# An antibody Fv against a Campylobacter DUF448 protein

The target was a predicted nucleic-acid-binding protein from Campylobacter with a DUF448 domain, and the sequence used may be just one domain of it. The binding site centered on strands that mixed hydrophobic and basic side chains, with loops and helices around them.

Target sequence: MNKFHKPIRMCVVCKGRFFQKELFKFGSINGEITPNPKNIRSFYICNECINKDKKDLKKPLSRFSKNSVNLKEMLANG

Starting Fv: VH: QVQLVQSGAEVKKPGSSVKVSCKASGGTHNNYLVHWVRQAPGQGLEWMGIISMTSGDTYYNQRFKGRVTITADESTSTAYMELSSLRSEDTAVYYCAREDSGYGAPTAMSVWGQGTLVTVSS VL: DIVMTQTPLSLSVTPGQPASISCRSSQSLLDDLGETLLHWYLQKPGQSPQLLIYEVSNRFSGVPDRFSGSGSGTDFTLKISRVEAEDVGVYYCMQSVDPPVTFGQGTKLEIK

Predicted complex (target, then binder):
Amino acid sequence: MNKFHKPIRMCVVCKGRFFQKELFKFGSINGEITPNPKNIRSFYICNECINKDKKDLKKPLSRFSKNSVNLKEMLANG
Amino acid sequence: QVQLVQSGAEVKKPGSSVKVSCKASGGTHNNYLVHWVRQAPGQGLEWMGIISMTSGDTYYNQRFKGRVTITADESTSTAYMELSSLRSEDTAVYYCAREDSGYGAPTAMSVWGQGTLVTVSS
Amino acid sequence: DIVMTQTPLSLSVTPGQPASISCRSSQSLLDDLGETLLHWYLQKPGQSPQLLIYEVSNRFSGVPDRFSGSGSGTDFTLKISRVEAEDVGVYYCMQSVDPPVTFGQGTKLEIK
Repeated sequence: MNKFHKPIRMCVVCKGRFFQKELFKFGSINGEITPNPKNIRSFYICNECINKDKKDLKKPLSRFSKNSVNLKEMLANG
Repeated sequence: QVQLVQSGAEVKKPGSSVKVSCKASGGTHNNYLVHWVRQAPGQGLEWMGIISMTSGDTYYNQRFKGRVTITADESTSTAYMELSSLRSEDTAVYYCAREDSGYGAPTAMSVWGQGTLVTVSS
Repeated sequence: DIVMTQTPLSLSVTPGQPASISCRSSQSLLDDLGETLLHWYLQKPGQSPQLLIYEVSNRFSGVPDRFSGSGSGTDFTLKISRVEAEDVGVYYCMQSVDPPVTFGQGTKLEIK
């Protein structure tokens, strides 16, 4: 197995551990979060945390985003 | 309060299979992982594999090379571990253990079943 | 696979005295989110293992404060400030950063 392949990932919001297939994949470029990124480093968020209000996501996502985001809307538009 | 209750002790002949069940009671709606860990008499703990109770995804310790199959029935909150082609070296207590997913939960096996003794002898 | 090595493998302690158990991993247990996934378990005689300390230093619910964990990278320590008779059993460190999950060999703690 490749040392960089991890079948289990941590949700950046709750820090719970999940199989990667159970998680929503995001990336960040210049403080803008993007769903299903190509060719950039990814981070993962679980289903429960996708549904949290913007206020609850602000601190956990602060290193990835300049602004509050609605992850549920972002996934719906992708 | 979550409890894990395992099926009873078994005596098996070499070459046969055993299937151990692990039922969660007092359960929650949170996603969680179930680990399987065994302990041969007088020996340490050996991790066998893991399953997501929601997705059914599994990951196995390669030391068992296809002899272990872990499954789940989410509707009954029950996980199963089947070990095939049994040998005397497989005599051990088999544990299931739960790792909760969620904010503040330990990233570790925090609830363990009582263990199931499987004895393999001719 | 990450190899976990405990020392000592056996420890005999007079009640009320401190005890210290070392765990060394073959590679860093730090994940990419900054968490160190090193945990300690106690298996009392005839019982299932029970979680004592998770993520290096966090005491699990119901664990007495005489238990403490420390360390970073590849070197970790479990300390018991004053050993009591109920602390008898086998202590295991465990890493969960990379599958397969691996345990140390165990440290048997006995009362002198």

Binder residues carry H: for the heavy chain or L: for the light chain, and target residues have no prefix. Numbering is sequential along each chain and follows no antibody scheme. Every structure and shift in binding came from a computer model's assessment of the interface, and none was measured.

In the starting complex, H:L33, H:S52, H:D57 and H:Y59 surrounded F19. Salt bridges joined H:E99 to R17, H:D57 to K21 and L:E35 to K15. Each step altered the best design so far, called the incumbent, and was judged against it. Only improvements were carried forward.

## The heavy chain along R17 to E22

Step 1 made the change H:S55D in CDR-H2, where the serine had rested against E22. It left the binder's predicted hold far looser than that of the starting design. The model could not place this variant reliably, so there were no new contacts to read. A likely cause was repulsion between the added carboxylate and E22.

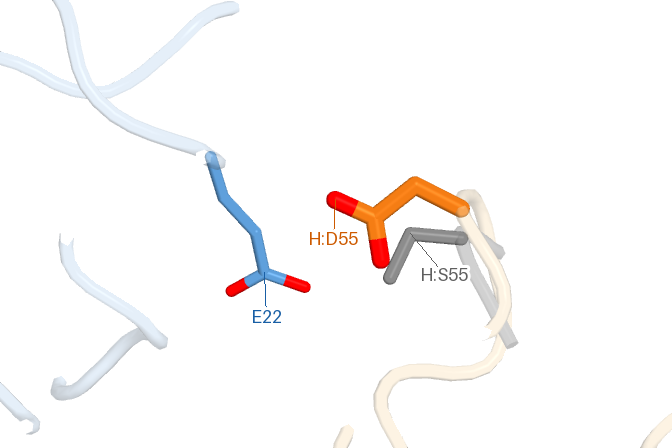
H:S55D is shown beside E22, with the old side chain in gray, the new one in orange and the target residue in blue. The close-ups each come from a single predicted structure, whose polar contacts are dashed; only those that persist from model to model count as bonds in the text.

Step 2 tried H:T54F next door, replacing a threonine that only grazed E22. The variant's affinity was estimated to be close to the incumbent's. The ring lay against E22, H:S55 gained a hydrogen bond to that glutamate, and L:D98 formed a salt bridge with K6. These added contacts brought no clear benefit, and the threonine stayed.

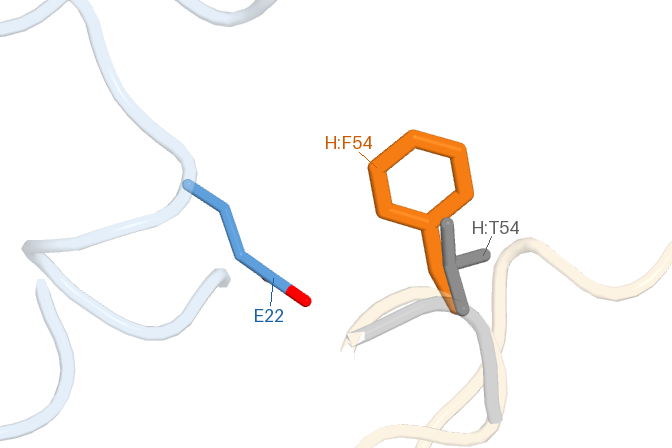
H:T54F is shown with target residue E22.

Step 3 introduced H:S101T in CDR-H3, where the serine had hydrogen-bonded to the R17 backbone and touched F18. The change was best thought of as neutral for predicted binding. Threonine kept the F18 contact but lost the backbone bond, while H:N31 picked up a hydrogen bond to E22. The gain may have offset the loss.

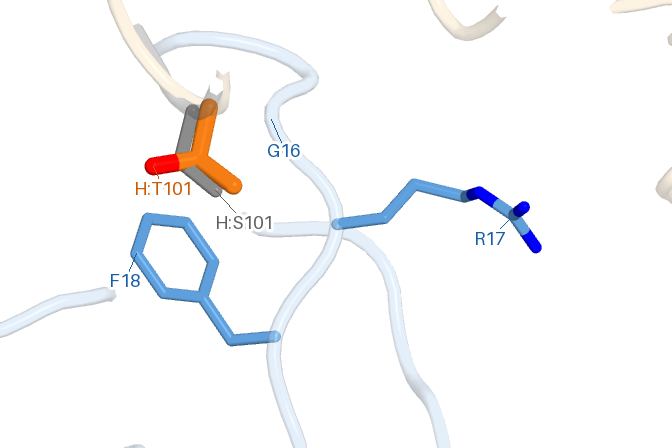
H:S101T is shown with G16, R17 and F18 of the target.

Step 4 was H:D57E, lengthening a CDR-H2 aspartate that lay against F19 and paired with K21. Owing to this change, the modelled complex strengthened, and the variant became the incumbent. Glutamate preserved both interactions and also packed against K21. Elsewhere, H:S55 hydrogen-bonded to E22 and L:D98 paired with K6. Those two additions had not helped in step 2, so the likelier explanation was local: an extra methylene let the acid fit the lysine better.

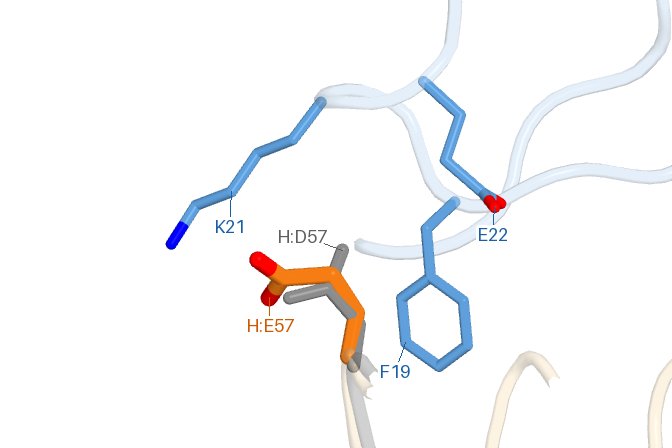
H:D57E is shown with F19, K21 and E22 of the target.

Step 5 tested H:S101Q, again replacing the serine that met F18 and the R17 backbone. It left the predicted hold tighter, and H:Q101 joined H:E57 in the incumbent. Glutamine made the same kinds of contact as serine, and the salt bridge from L:D98 to K6 disappeared, so the contacts alone did not explain the gain. Perhaps the longer side chain reached the backbone with better geometry.

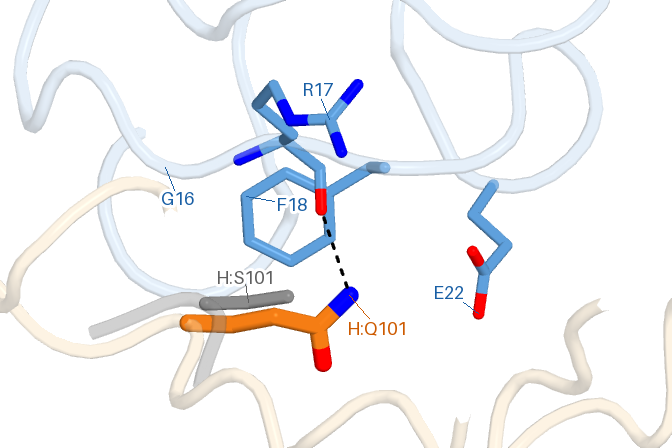
H:S101Q is shown with target residues G16, R17, F18 and E22.

## The target's strands, CDR-H3 and the CDR1 loops

Step 6 combined H:E99Y and H:Y103I in CDR-H3. The glutamate had formed the salt bridge with R17, and the tyrosine had leaned on C14. Affinity was estimated to be far lower than the incumbent's, and no dependable binding arrangement emerged. Replacing the arginine's charge partner with a bulky ring was a plausible cause, but the effects of the two changes could not be separated.

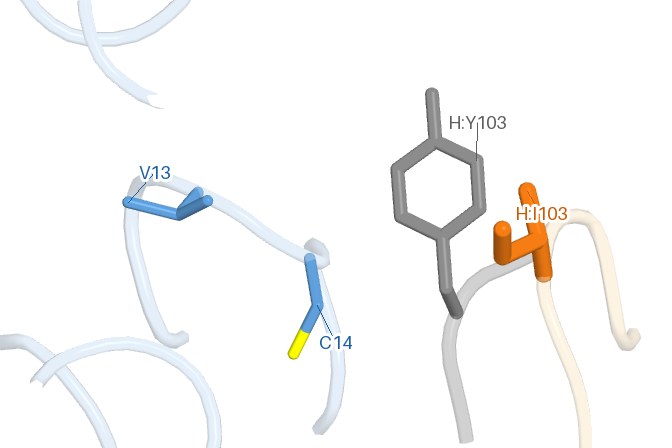
H:Y103I is shown near V13 and C14, with the variant overlaid on the incumbent's pose.

Step 7 made the change H:L33E in CDR-H1, at a leucine that had packed against F19. This amounted to a large downgrade in predicted binding, and the model settled on no trustworthy complex. A carboxylate pays heavily for leaving water, and the aromatic surface here probably offered little in return. Even with R17 nearby, the position appeared to suit a nonpolar side chain.

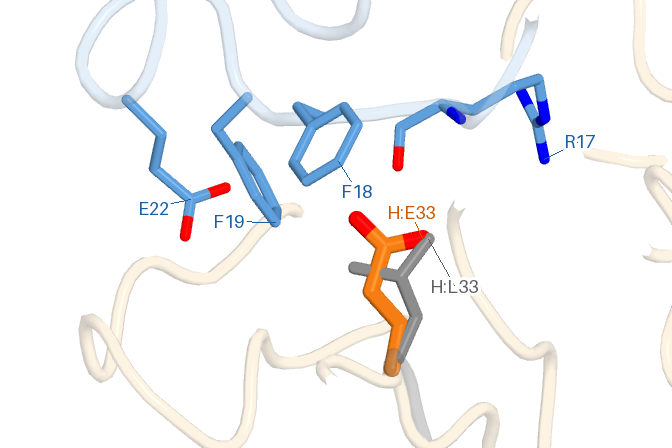
H:L33E is shown with R17, F18, F19 and E22, with the variant overlaid on the incumbent's pose.

Step 8 moved to CDR-L1 with L:L33Q, where the leucine had touched M10 and V12. The modelled complex stayed about as stable as before, and the change was not kept. Glutamine maintained both contacts and added a hydrogen bond to R63. Its methylenes could presumably cover the hydrophobic pair while its amide found a polar partner.

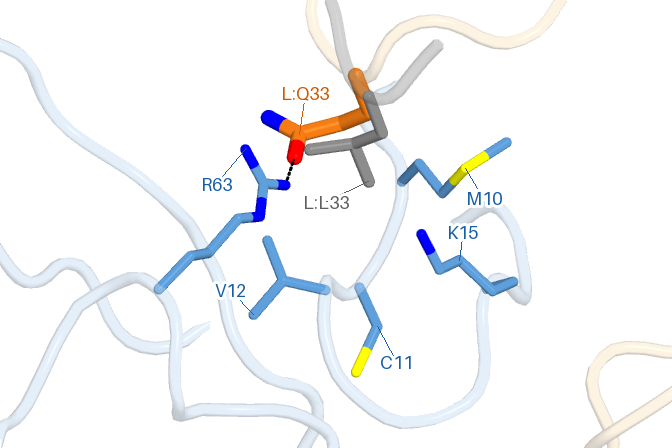
L:L33Q is shown with target residues M10, C11, V12, K15 and R63.

## The CDR3 loops around R17 and C14

Step 9 paired H:E99A with L:V97D. The glutamate had been the charge partner of R17, whereas the CDR-L3 valine had no lasting contact with the target. Together the changes left the predicted hold far looser. Neither new residue engaged the target steadily, and the binder shifted: H:Q101 lost R17 and F18, L:L33 lost M10, and H:L33 came against R17 and F18. As in step 6, loss of the salt bridge was a reasonable suspect, although the second change might have contributed.

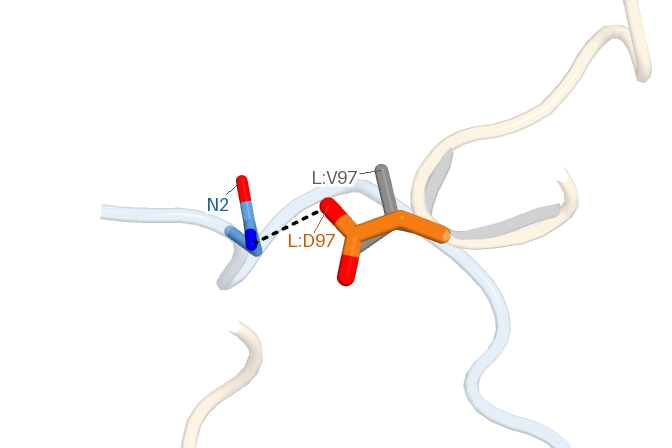
L:V97D is shown with target residue N2, with the earlier binder overlaid on the variant's pose.

Step 10 tried L:S96Q, at a serine whose backbone had hydrogen-bonded to R17. The estimated affinity remained near the incumbent's. Glutamine packed against R17 in place of that bond, while H:T107 lost its contact with the arginine and a salt bridge between L:D32 and R9 disappeared. The new packing may have roughly balanced these losses.

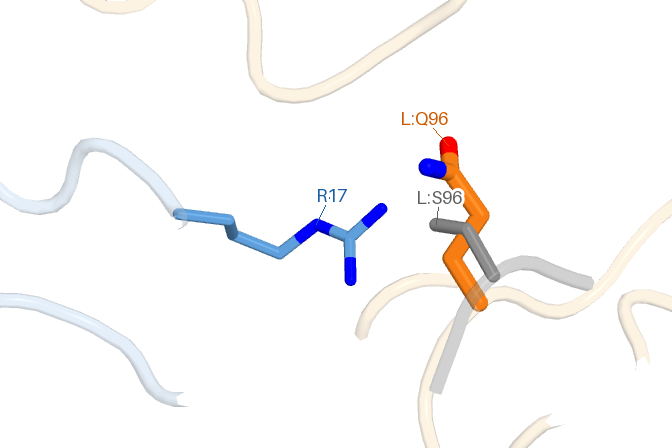
L:S96Q is shown with R17 of the target.

Step 11 introduced H:Y103R, replacing the tyrosine that rested on C14. In the prediction, this counted as a neutral change. Arginine still lay against C14, although its charge came close to that of K52. Its long aliphatic stem could apparently stand in for the ring, which suggested that an aromatic residue was not essential here.

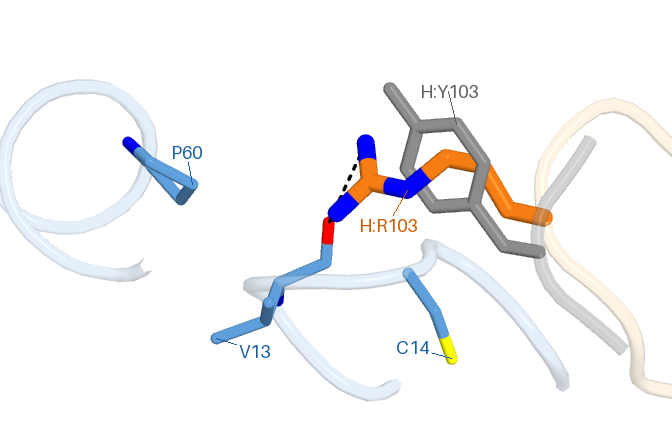
H:Y103R is shown with target residues V13, C14 and P60.

## The surface around F18 and K21

Step 12 was H:Q101V, at the glutamine that bonded to the R17 backbone and touched F18. With this change the modelled complex weakened greatly. Valine packed against G16 and F18, but its side chain could offer no hydrogen bond. The missing bond was probably only part of the reason, because threonine had lost it at no clear cost in step 3. That comparison had been against serine in an earlier design, however, and threonine retained a polar hydroxyl where valine had a methyl group.

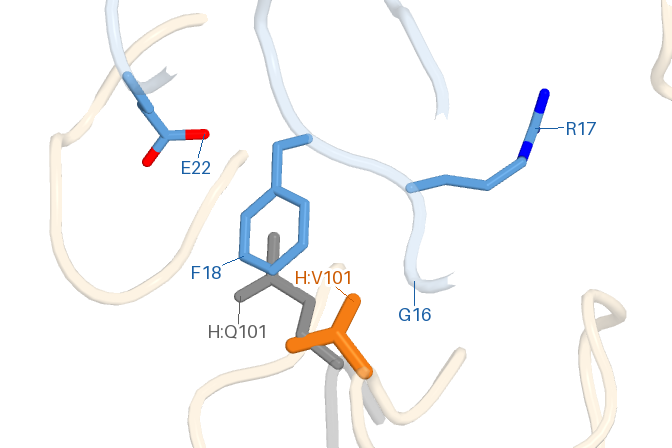
H:Q101V is shown with G16, R17, F18 and E22 of the target.

Step 13 applied H:E57D, shortening the glutamate that lay along F19 and K21 and formed a salt bridge with the lysine. It left the predicted hold looser, in agreement with step 4. Aspartate kept the salt bridge and the F19 contact, but no longer packed against K21, and its charge sat near E22. Length therefore seemed to matter both for packing and for keeping two acids apart.

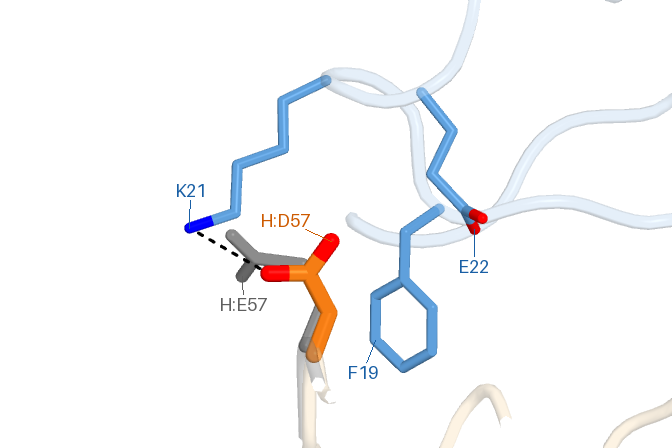
H:E57D is shown with target residues F19, K21 and E22.

Step 14 tested H:Q101D, replacing the glutamine that met F18 and the backbone of R17. Affinity was estimated to fall far below the incumbent's, and the predicted placement was too uncertain to interpret. An acid beside an arginine might sound attractive, but this position had bonded to the arginine's backbone. A charged aspartate cannot donate a side-chain hydrogen bond, and it was probably also costly to bury against F18.

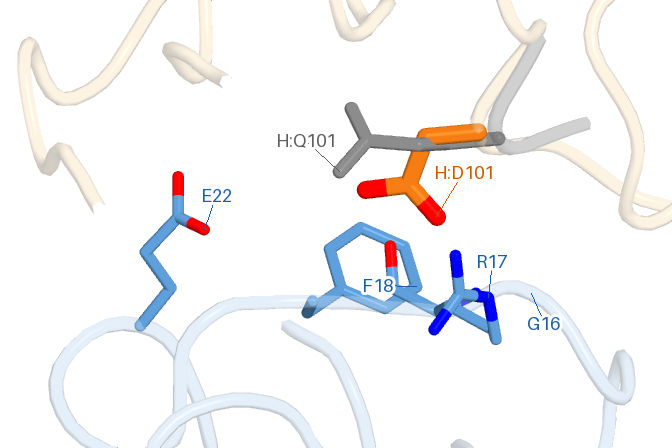
H:Q101D is shown with G16, R17, F18 and E22, with the variant overlaid on the incumbent's pose.

## The flanks at CDR-L3 and CDR-H1

Step 15 made the change L:P99D, at a proline that had sat against P7. It was best read as neutral for predicted binding, so the proline stayed. Aspartate only brushed I8 and R17, while H:L33 gained contact with R17. The acid formed no salt bridge, and the proline's packing seemed to be dispensable.

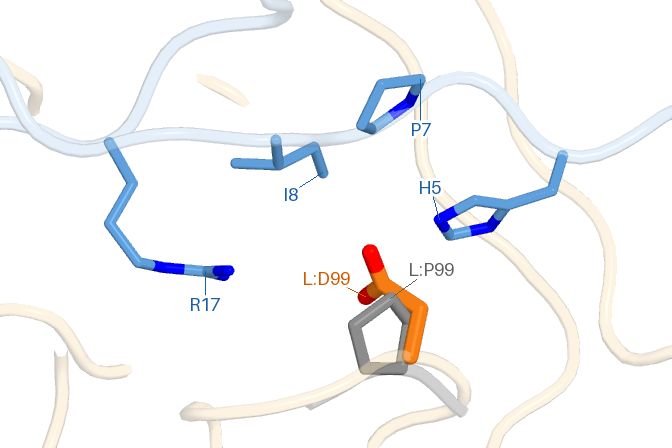
L:P99D is shown with target residues H5, P7, I8 and R17.

Step 16 combined H:N31R and L:V97Q, at positions where neither old residue had touched the target consistently. Owing to the pair, the modelled complex strengthened, and both changes entered the incumbent. H:R31 lay against F18 and formed a salt bridge with E48, while the backbone of L:Q97 hydrogen-bonded to K6. H:Y103 gained a backbone-to-backbone bond with C14, along with packing and a hydrogen bond to E48. Meanwhile, L:D32 lost R9 and L:L33 lost M10. Reaching E48 and K6 plausibly outweighed those losses, but neither change was tested alone, so neither could take the credit.

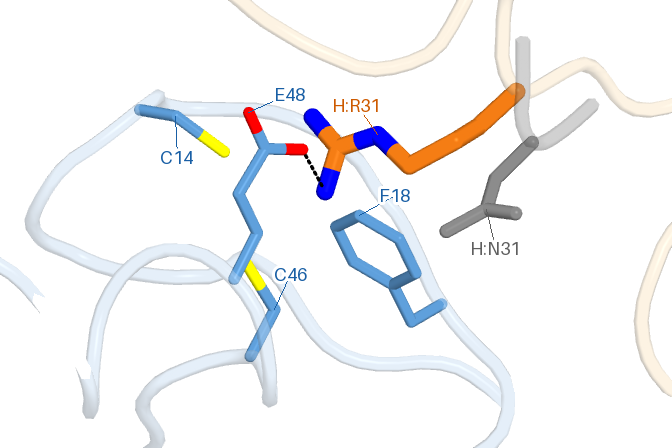
H:N31R is shown with C14, F18, C46 and E48 of the target.

## The interface as a whole

The best design in the series carried H:N31R, H:D57E, H:S101Q and L:V97Q. Its predicted binding was far better than that of the starting Fv, and its interface was modelled with confidence.

Best design: VH: QVQLVQSGAEVKKPGSSVKVSCKASGGTHNRYLVHWVRQAPGQGLEWMGIISMTSGETYYNQRFKGRVTITADESTSTAYMELSSLRSEDTAVYYCAREDQGYGAPTAMSVWGQGTLVTVSS VL: DIVMTQTPLSLSVTPGQPASISCRSSQSLLDDLGETLLHWYLQKPGQSPQLLIYEVSNRFSGVPDRFSGSGSGTDFTLKISRVEAEDVGVYYCMQSQDPPVTFGQGTKLEIK

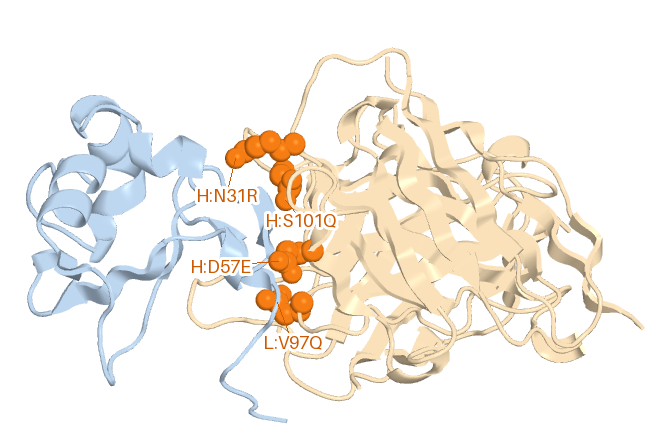
The whole complex is shown with the target in pale blue, the binder in pale orange and the side chains that differ from the start as orange spheres.

The predictions favored a binder built around R17, F18 and F19. An acid at H:99 paired with the R17 side chain, and both variants lacking it fared badly, though each carried a second change. At H:101, the preference was for an uncharged polar residue, ideally glutamine, which bonded to the R17 backbone while lying against F18. At H:57, glutamate suited F19 and K21 better than aspartate did. Leucine was favored over an acid at H:33, where it touched F19 at the start and R17 in the best design.

Around that center, H:I50 against I8, H:S52 and H:Y59 against F19, and L:E35 paired with K15 appeared in both the starting and best designs, but were never varied. On the flanks, the predictions favored H:R31 and L:Q97 together. H:54, H:103, L:33, L:96 and L:99 each tolerated a substitution without benefit.

The changes to avoid, according to the predictions, were acids at H:33, H:55 and H:101, valine at H:101, and probably any loss of the H:99 carboxylate. Although the target was rich in basic residues, the predictions favored negative charge where it could pair directly with a lysine or arginine side chain and stay clear of E22.